The target is a lipocalin-like domain-containing protein from Bacteroidota.

Target sequence: MKKHSPFIALCATLIFASCSKTTVNNDPVIGIWTSTVENNSVNQKTIKTESEWIFNDAYLGRYHQYENKDLTVQTDFSWKHEDDQYIISYPGTDFPDDIVTLVQTTLQESDGDILATREQ

Starting nanobody, numbered sequentially along the chain: QVQLVESGGGMVQPGGSLRLSCAASGFNTGIAYWSWVRRAPGKGPEWVSTISRVGDDISYADSVKGRFTISRDNAKNTLYLQMNSLKPEDTALYYCALVIVIRGKSSDHWGQGTQVTVSS

Here is the predicted structure of the unmutated complex.
Amino acid sequence: MKKHSPFIALCATLIFASCSKTTVNNDPVIGIWTSTVENNSVNQKTIKTESEWIFNDAYLGRYHQYENKDLTVQTDFSWKHEDDQYIISYPGTDFPDDIVTLVQTTLQESDGDILATREQ
Amino acid sequence: QVQLVESGGGMVQPGGSLRLSCAASGFNTGIAYWSWVRRAPGKGPEWVSTISRVGDDISYADSVKGRFTISRDNAKNTLYLQMNSLKPEDTALYYCALVIVIRGKSSDHWGQGTQVTVSS
Repeated sequence: MKKHSPFIALCATLIFASCSKTTVNNDPVIGIWTSTVENNSVNQKTIKTESEWIFNDAYLGRYHQYENKDLTVQTDFSWKHEDDQYIISYPGTDFPDDIVTLVQTTLQESDGDILATREQ
Repeated sequence: QVQLVESGGGMVQPGGSLRLSCAASGFNTGIAYWSWVRRAPGKGPEWVSTISRVGDDISYADSVKGRFTISRDNAKNTLYLQMNSLKPEDTALYYCALVIVIRGKSSDHWGQGTQVTVSS
């Protein structure tokens, strides 16, 4: 009787494994990045702004902004890593793209300003 | 580009009232503290009042407490200053100023001002 059915199933398994590996994203940017900025307004009132970028492995992410601990901005973003730069886009908003490089534990803009620092 | 346009200034007798408006455009998202600042002839800028984006944090200079009321209408992107019991020392060019904090970055924006004259 035919014993060739296991080989056909094995070939199908190898095809699925190959497709699975082409979707793995281990980019070092994945994780949580934060920034804290204190601003003085014209009345010398201090506004503490805490920002959080959560990068996931699907080339998407979530942005949160808190002002004096109140959640004031939340939006989704998409990202891509090209030519040693990360491009962060905020569809559905009027935010410009953020273009940064990963330097040690920081995401830096082209002028050297630090956008965010890795959270642990 | 953020633009701020003040209106509602004019001449008034002591004890009178005026309502100033500040219309904002070129701003759709982000957190803003909105302020009124005034400049009397021959003097530097003096902070008058500040209101948070949602209106839950309001402050006034001591010189105007109980006489001036700040408010905002976020659907119209408009800031207001109701000025009652006006005094000659309230004579000044009144500016609105807007603090925008987005993605860990802050910026201050100023209008051209509207003149208030309280004749003695």

All structures and effects on binding described here are computed predictions, not measurements.

## I31->R

The first mutant, I31->R, alters CDR1 of a starting design that cannot be placed reliably on the target. Judged against this parent, it confers no change in predicted binding. Its placement is equally uncertain, and I31 stays.

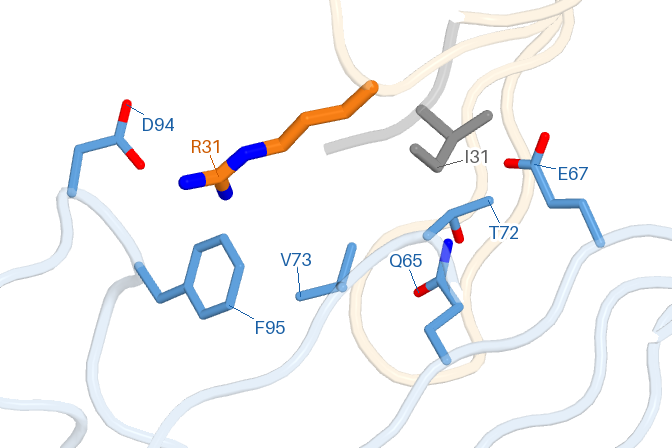
I31->R near target T72 and V73, with the old side chain gray, the new one orange and target residues blue. These views use one predicted model apiece and draw its polar contacts as dashes; some don't hold up in repeat predictions, and the text doesn't count them.

## R53->P

R53->P replaces a CDR2 arginine whose contacts are likewise undefined. The mutant is predicted to bind more tightly and becomes the parent. It adopts a defined position, with P53 against target T72. Proline restricts the backbone and may hold the loop in a suitable shape.

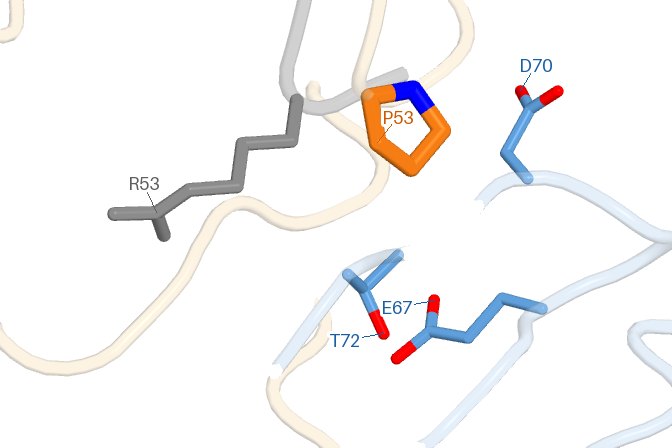
R53->P with target E67, D70 and T72.

## D57->E + I102->L + R103->P

In the parent, D57 of CDR2 pairs with target K45, and I102 of CDR3 rests on target F95. Binder R103 lies against target W53 and P96, forms a salt bridge with D98 and makes a backbone hydrogen bond to Q65. Together, the changes seem to hurt predicted binding severely and are dropped. No reliable placement remains. Losing the arginine's contacts is a plausible cause, but the three effects cannot be separated.

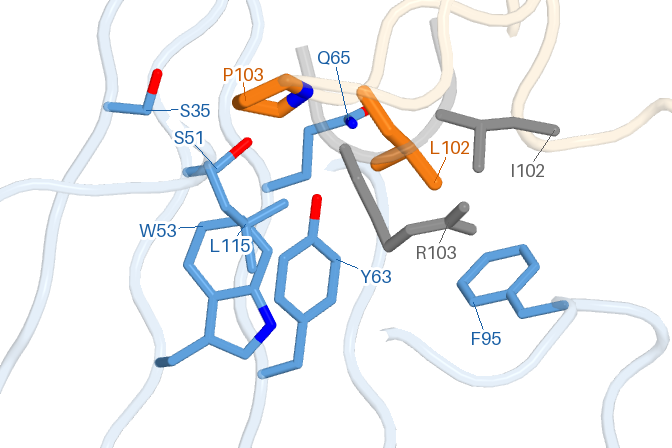
I102->L + R103->P with target W53, Y63, Q65 and F95.

## I102->Y

Here tyrosine replaces the CDR3 isoleucine that touches target F95. Given I102->Y, the binder is expected to bind worse, so the parent stands. The complex becomes uncertain, perhaps because the larger ring and its hydroxyl fit this hydrophobic spot poorly.

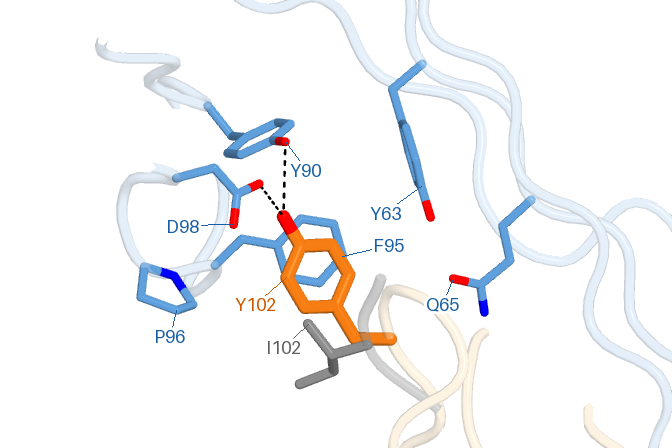
I102->Y with target Y63, Y90 and F95.

## V54->I + D56->S + R103->I

In CDR2, V54 touches target D70 and D56 places a like charge near it, while R103 in CDR3 engages target W53, Q65, P96 and D98. Relative to the parent, the combination confers greatly diminished predicted binding and is discarded. The mutant has no dependable position. Isoleucine cannot replace the salt bridge, although the CDR2 changes may also contribute.

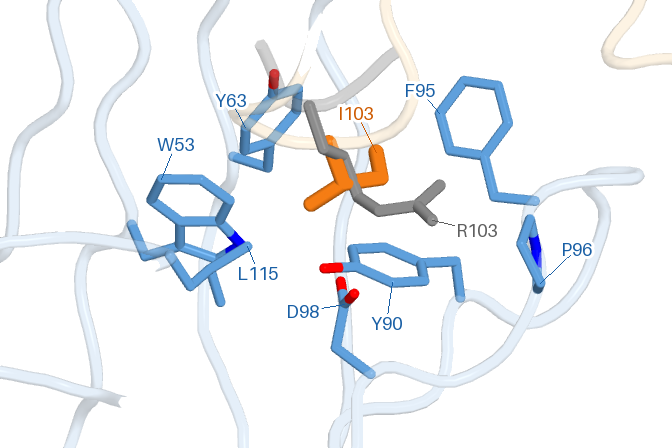
R103->I with target W53, P96 and D98.

## D108->E

D108->E lengthens a CDR3 acid that has no consistent target contact. The mutant is predicted to bind about as well as the parent, which is retained. E108 grazes target V42, while binder V101 loses contact with target E67, and these small differences may offset each other.

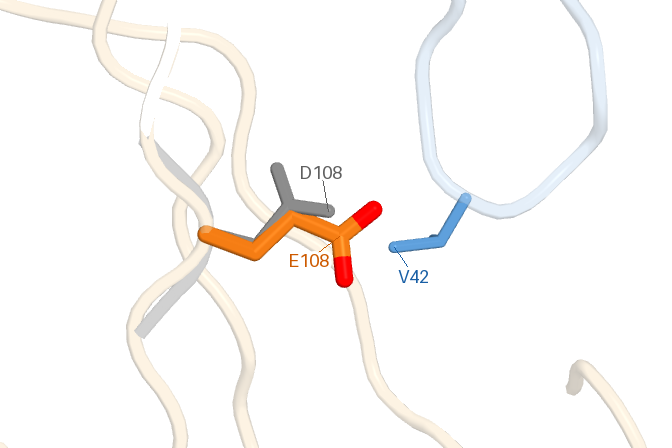
D108->E beside target V42.

## I31->L + A32->K

In CDR1, I31 rests on target T72, their backbones joined by a hydrogen bond, and A32 brushes target E67. The two changes appear to hurt predicted binding and are not kept. The binder's position becomes unclear. Altered branching or the long lysine might disturb the close approach of the backbones.

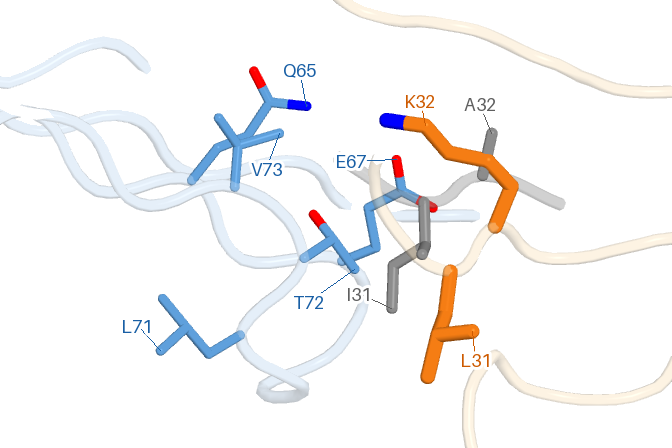
I31->L + A32->K with target E67, T72 and V73.

## S52->T

S52 in CDR2 makes only glancing contact with target D70. With S52->T, the binder is expected to bind worse, and serine stays. The mutant cannot be placed with confidence, so contacts offer no explanation, though the added methyl group might crowd the loop.

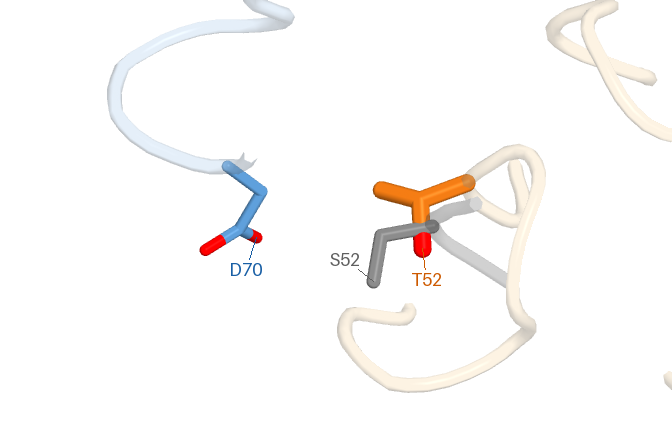
S52->T beside target D70.

## W34->M + R103->P

W34 in CDR1 has no lasting target contact, whereas R103 meets target W53, Q65, P96 and D98. Judged against the parent, this pair confers much weaker predicted binding and is rejected. No defined complex emerges. Proline removes both a charge and a backbone NH, but replacing the tryptophan could also unsettle the nanobody itself.

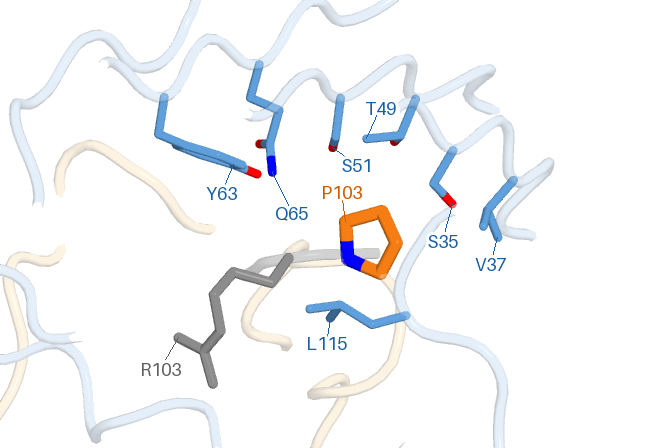
R103->P with target S51, Y63 and Q65.

## I31->T

I31->T puts a smaller, polar residue where CDR1 touches target T72 and bonds to its backbone. The mutant is predicted to bind about as well as the parent and is not carried forward. The binder shifts, and T31 meets target T72 and V73 without the backbone bond. Contacts gained elsewhere with target N39, Q44 and Y63 may balance those lost with D70, T93 and F95.

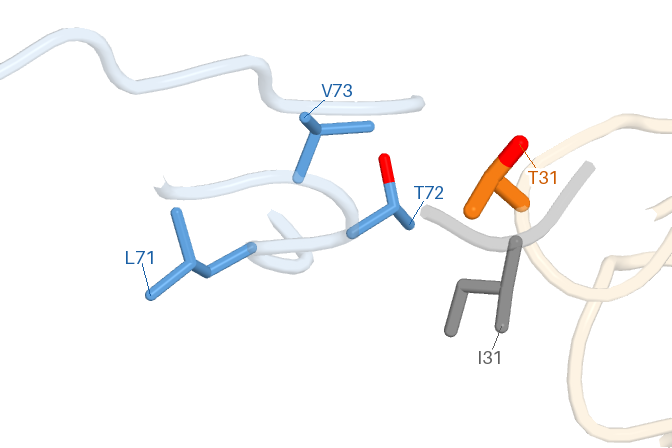
I31->T with target L71, T72 and V73.

## V99->W

V99->W greatly enlarges a CDR3 residue that touches S41 in a target loop. The change seems to help predicted binding, and this mutant becomes the parent. W99 spreads across target V37, E38, N39, I47 and T49. The binder shifts, bringing its Y33 against target E67 and its W47 against target Q44, while losing its T29 contacts and the I31 backbone bond. Either the larger nonpolar surface or the new seating could account for the gain.

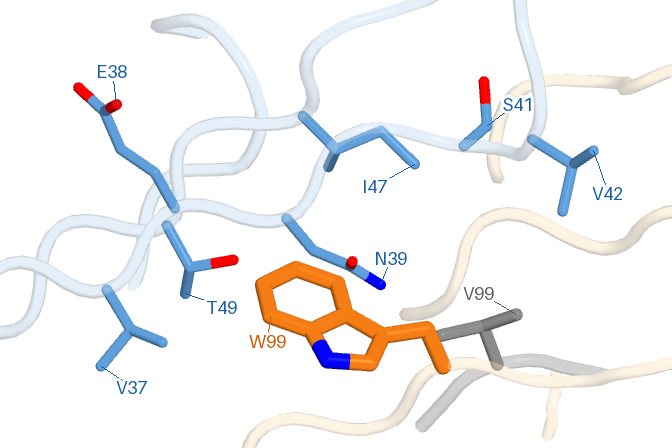
V99->W with target V37, N39, S41, I47 and T49.

## Y33->V + T50->G + V101->S

Y33 in CDR1 lies against target K45, I47 and E67 and hydrogen-bonds to N68. T50 in CDR2 has no stable contact, and V101 in CDR3 touches target T49 and bonds through its backbone to Q65. With all three made smaller, the binder is expected to bind worse, so the parent stands. V33 retains only target I47, while S101 keeps both its contacts. This suggests a cost from losing the aromatic ring, although that change is not isolated.

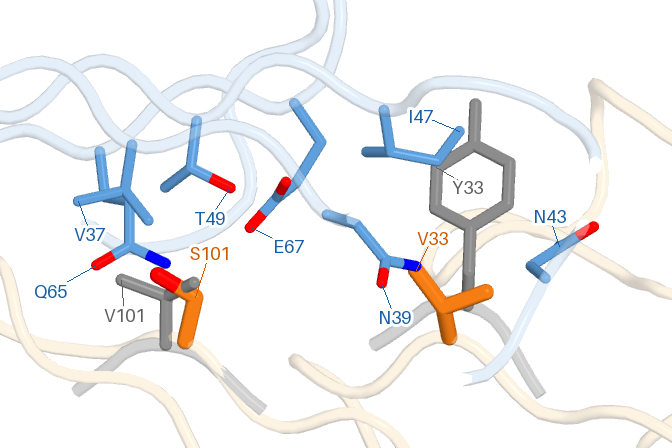
Y33->V + V101->S with target I47, T49, Q65 and E67.

## I102->L + D108->E

Both changes fall in CDR3, where I102 touches target F95 and D108 now grazes target N39. Judged against the parent, they confer improved predicted binding and are carried forward. L102 stays on target F95, and E108 settles against V42. Binder S35 and W47 gain hydrogen bonds to target N43, and binder V101 reaches target V37. Because D108->E alone is neutral in an earlier parent, the closer fit may depend on the leucine, the pairing or the shifted binder.

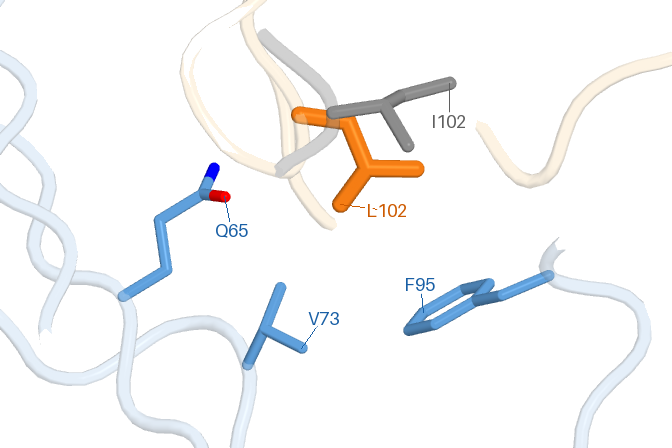
I102->L with target Q65, V73 and F95.

## R103->P

Binder R103 now lies among target W53, Y63, Y90, F95 and P96, with backbone hydrogen bonds to Y63 and Q65 and a salt bridge to D98. On its own, R103->P appears to hurt predicted binding, and arginine stays. Proline still touches the aromatic residues but loses the hydrogen bonds and the salt bridge. Filling this site therefore seems insufficient without the polar interactions.

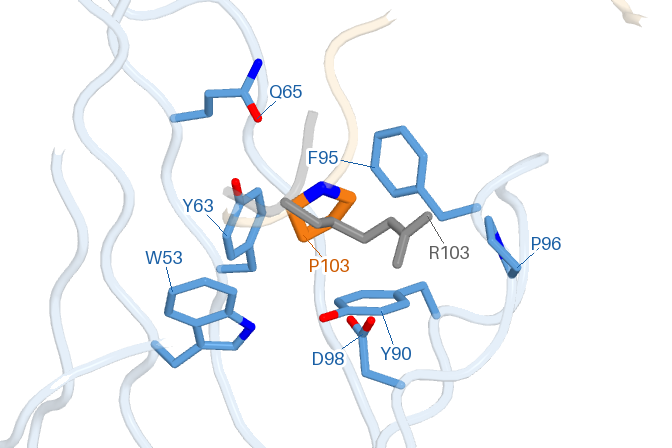
R103->P with target W53, Y63, Q65 and D98.

## S35->T

S35->T adds a methyl group to the CDR1 serine that hydrogen-bonds to target N43. The mutant is predicted to bind about as well as the parent, which is kept. T35 leans on target V42, while the bonds from binder positions 35 and 47 to target N43 disappear. Nonpolar contact may compensate for their loss.

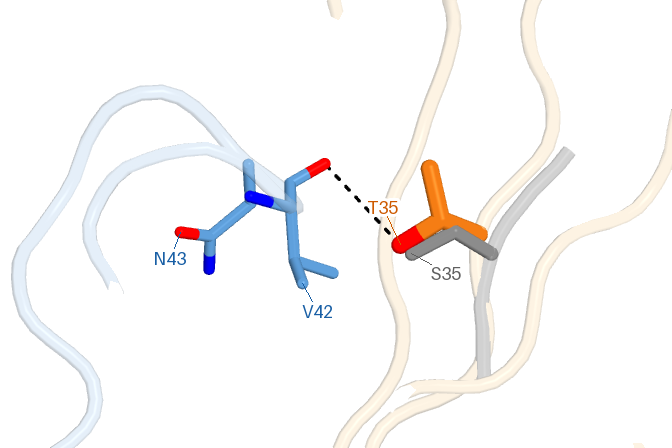
S35->T with target V42 and N43.

## T50->D

T50 in CDR2 now rests against target N43. The T50->D change seems to do little to predicted binding and is not adopted. D50 keeps that contact, and binder D57 and L102 gain contacts with target K45 and V73, respectively, but binder W47 loses its hydrogen bond. The new charge forms no salt bridge, which may explain the lack of benefit.

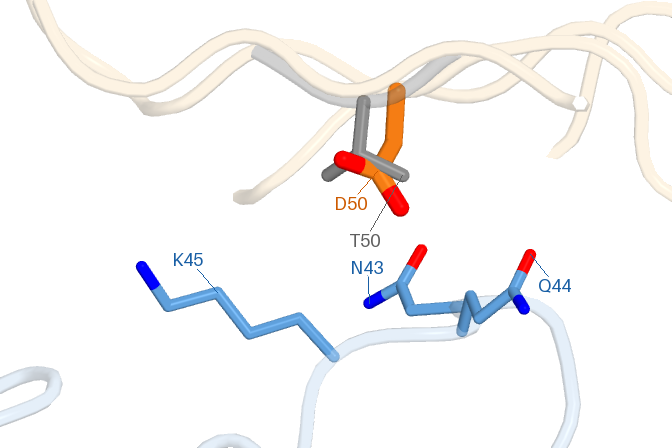
T50->D with target N43, Q44 and K45.

## A32->V + D56->S + W99->I

A32 in CDR1 has no persistent contact, D56 in CDR2 sits near the like charge of target D70, and W99 in CDR3 now touches target N39 and V42. Given these changes, the binder is expected to bind better, and all three are kept. I99 preserves both contacts, while V32 and S56 make no steady ones. Binder S35 bonds to the backbone of target V42, binder A97 touches that valine, and binder E108 bonds to target S41, although P53 leaves target T72. Reduced charge repulsion and a closer fit around the smaller I99 are plausible reasons, but neither is isolated.

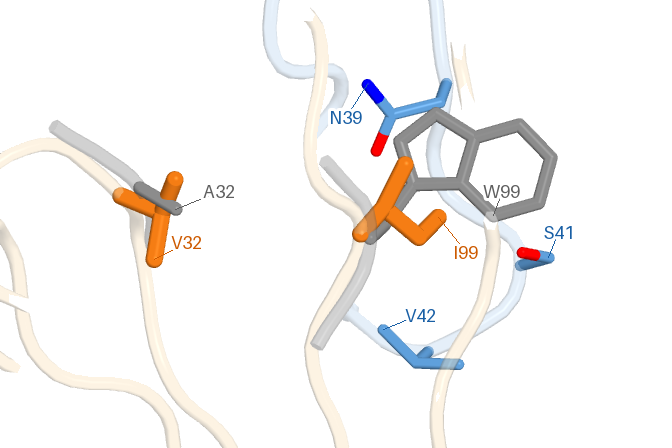
A32->V + W99->I with target N39, S41 and V42.

## What the predictions favor

This last mutant is the best overall. It carries A32->V + R53->P + D56->S + V99->I + I102->L + D108->E and is predicted to bind far better than the start, with moderate confidence in the interface.

Final sequence: QVQLVESGGGMVQPGGSLRLSCAASGFNTGIVYWSWVRRAPGKGPEWVSTISPVGSDISYADSVKGRFTISRDNAKNTLYLQMNSLKPEDTALYYCALIIVLRGKSSEHWGQGTQVTVSS

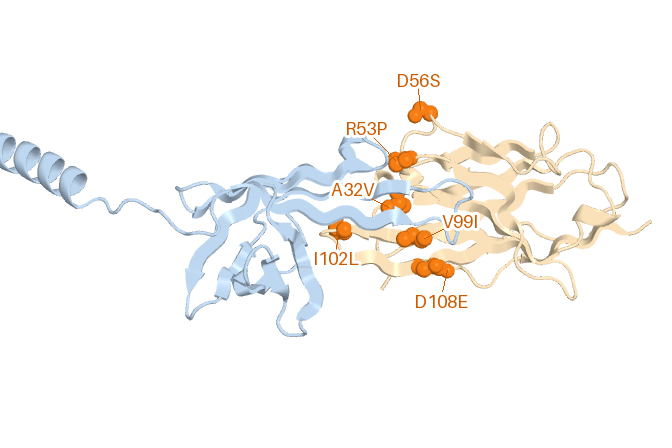
The final complex, with the target pale blue, the binder pale orange and side chains that differ from the start as orange spheres.

The predictions favor an interface led by CDR3. Position 103 is best served by arginine, which lies among the target's aromatic residues, pairs with D98 and makes backbone bonds to Y63 and Q65. Aliphatic side chains suit the nearby binder positions, with L102 on target V73 and F95, V101 on target V37 and T49, and I99 on target N39 and V42. Tryptophan also serves at 99, so more bulk than valine appears useful there.

The target loop from S41 to K45 provides another anchor, held by binder S35, W47, T50, A97, E108 and W110 through nonpolar contacts and hydrogen bonds, and by D57 through a salt bridge. Elsewhere, binder Y33 covers target I47, and binder K105 pairs with target E109. Proline is favored over arginine at binder position 53, possibly for loop shape, while threonine at 31 or 35 and aspartate at 50 are tolerated.

The predictions disfavor proline at 103, tyrosine at 102 and threonine at 52. Less certainly, because the evidence comes from combined changes, they also argue against isoleucine at 103, lysine at 32, a small residue at 33 and an acid at 56 facing target D70.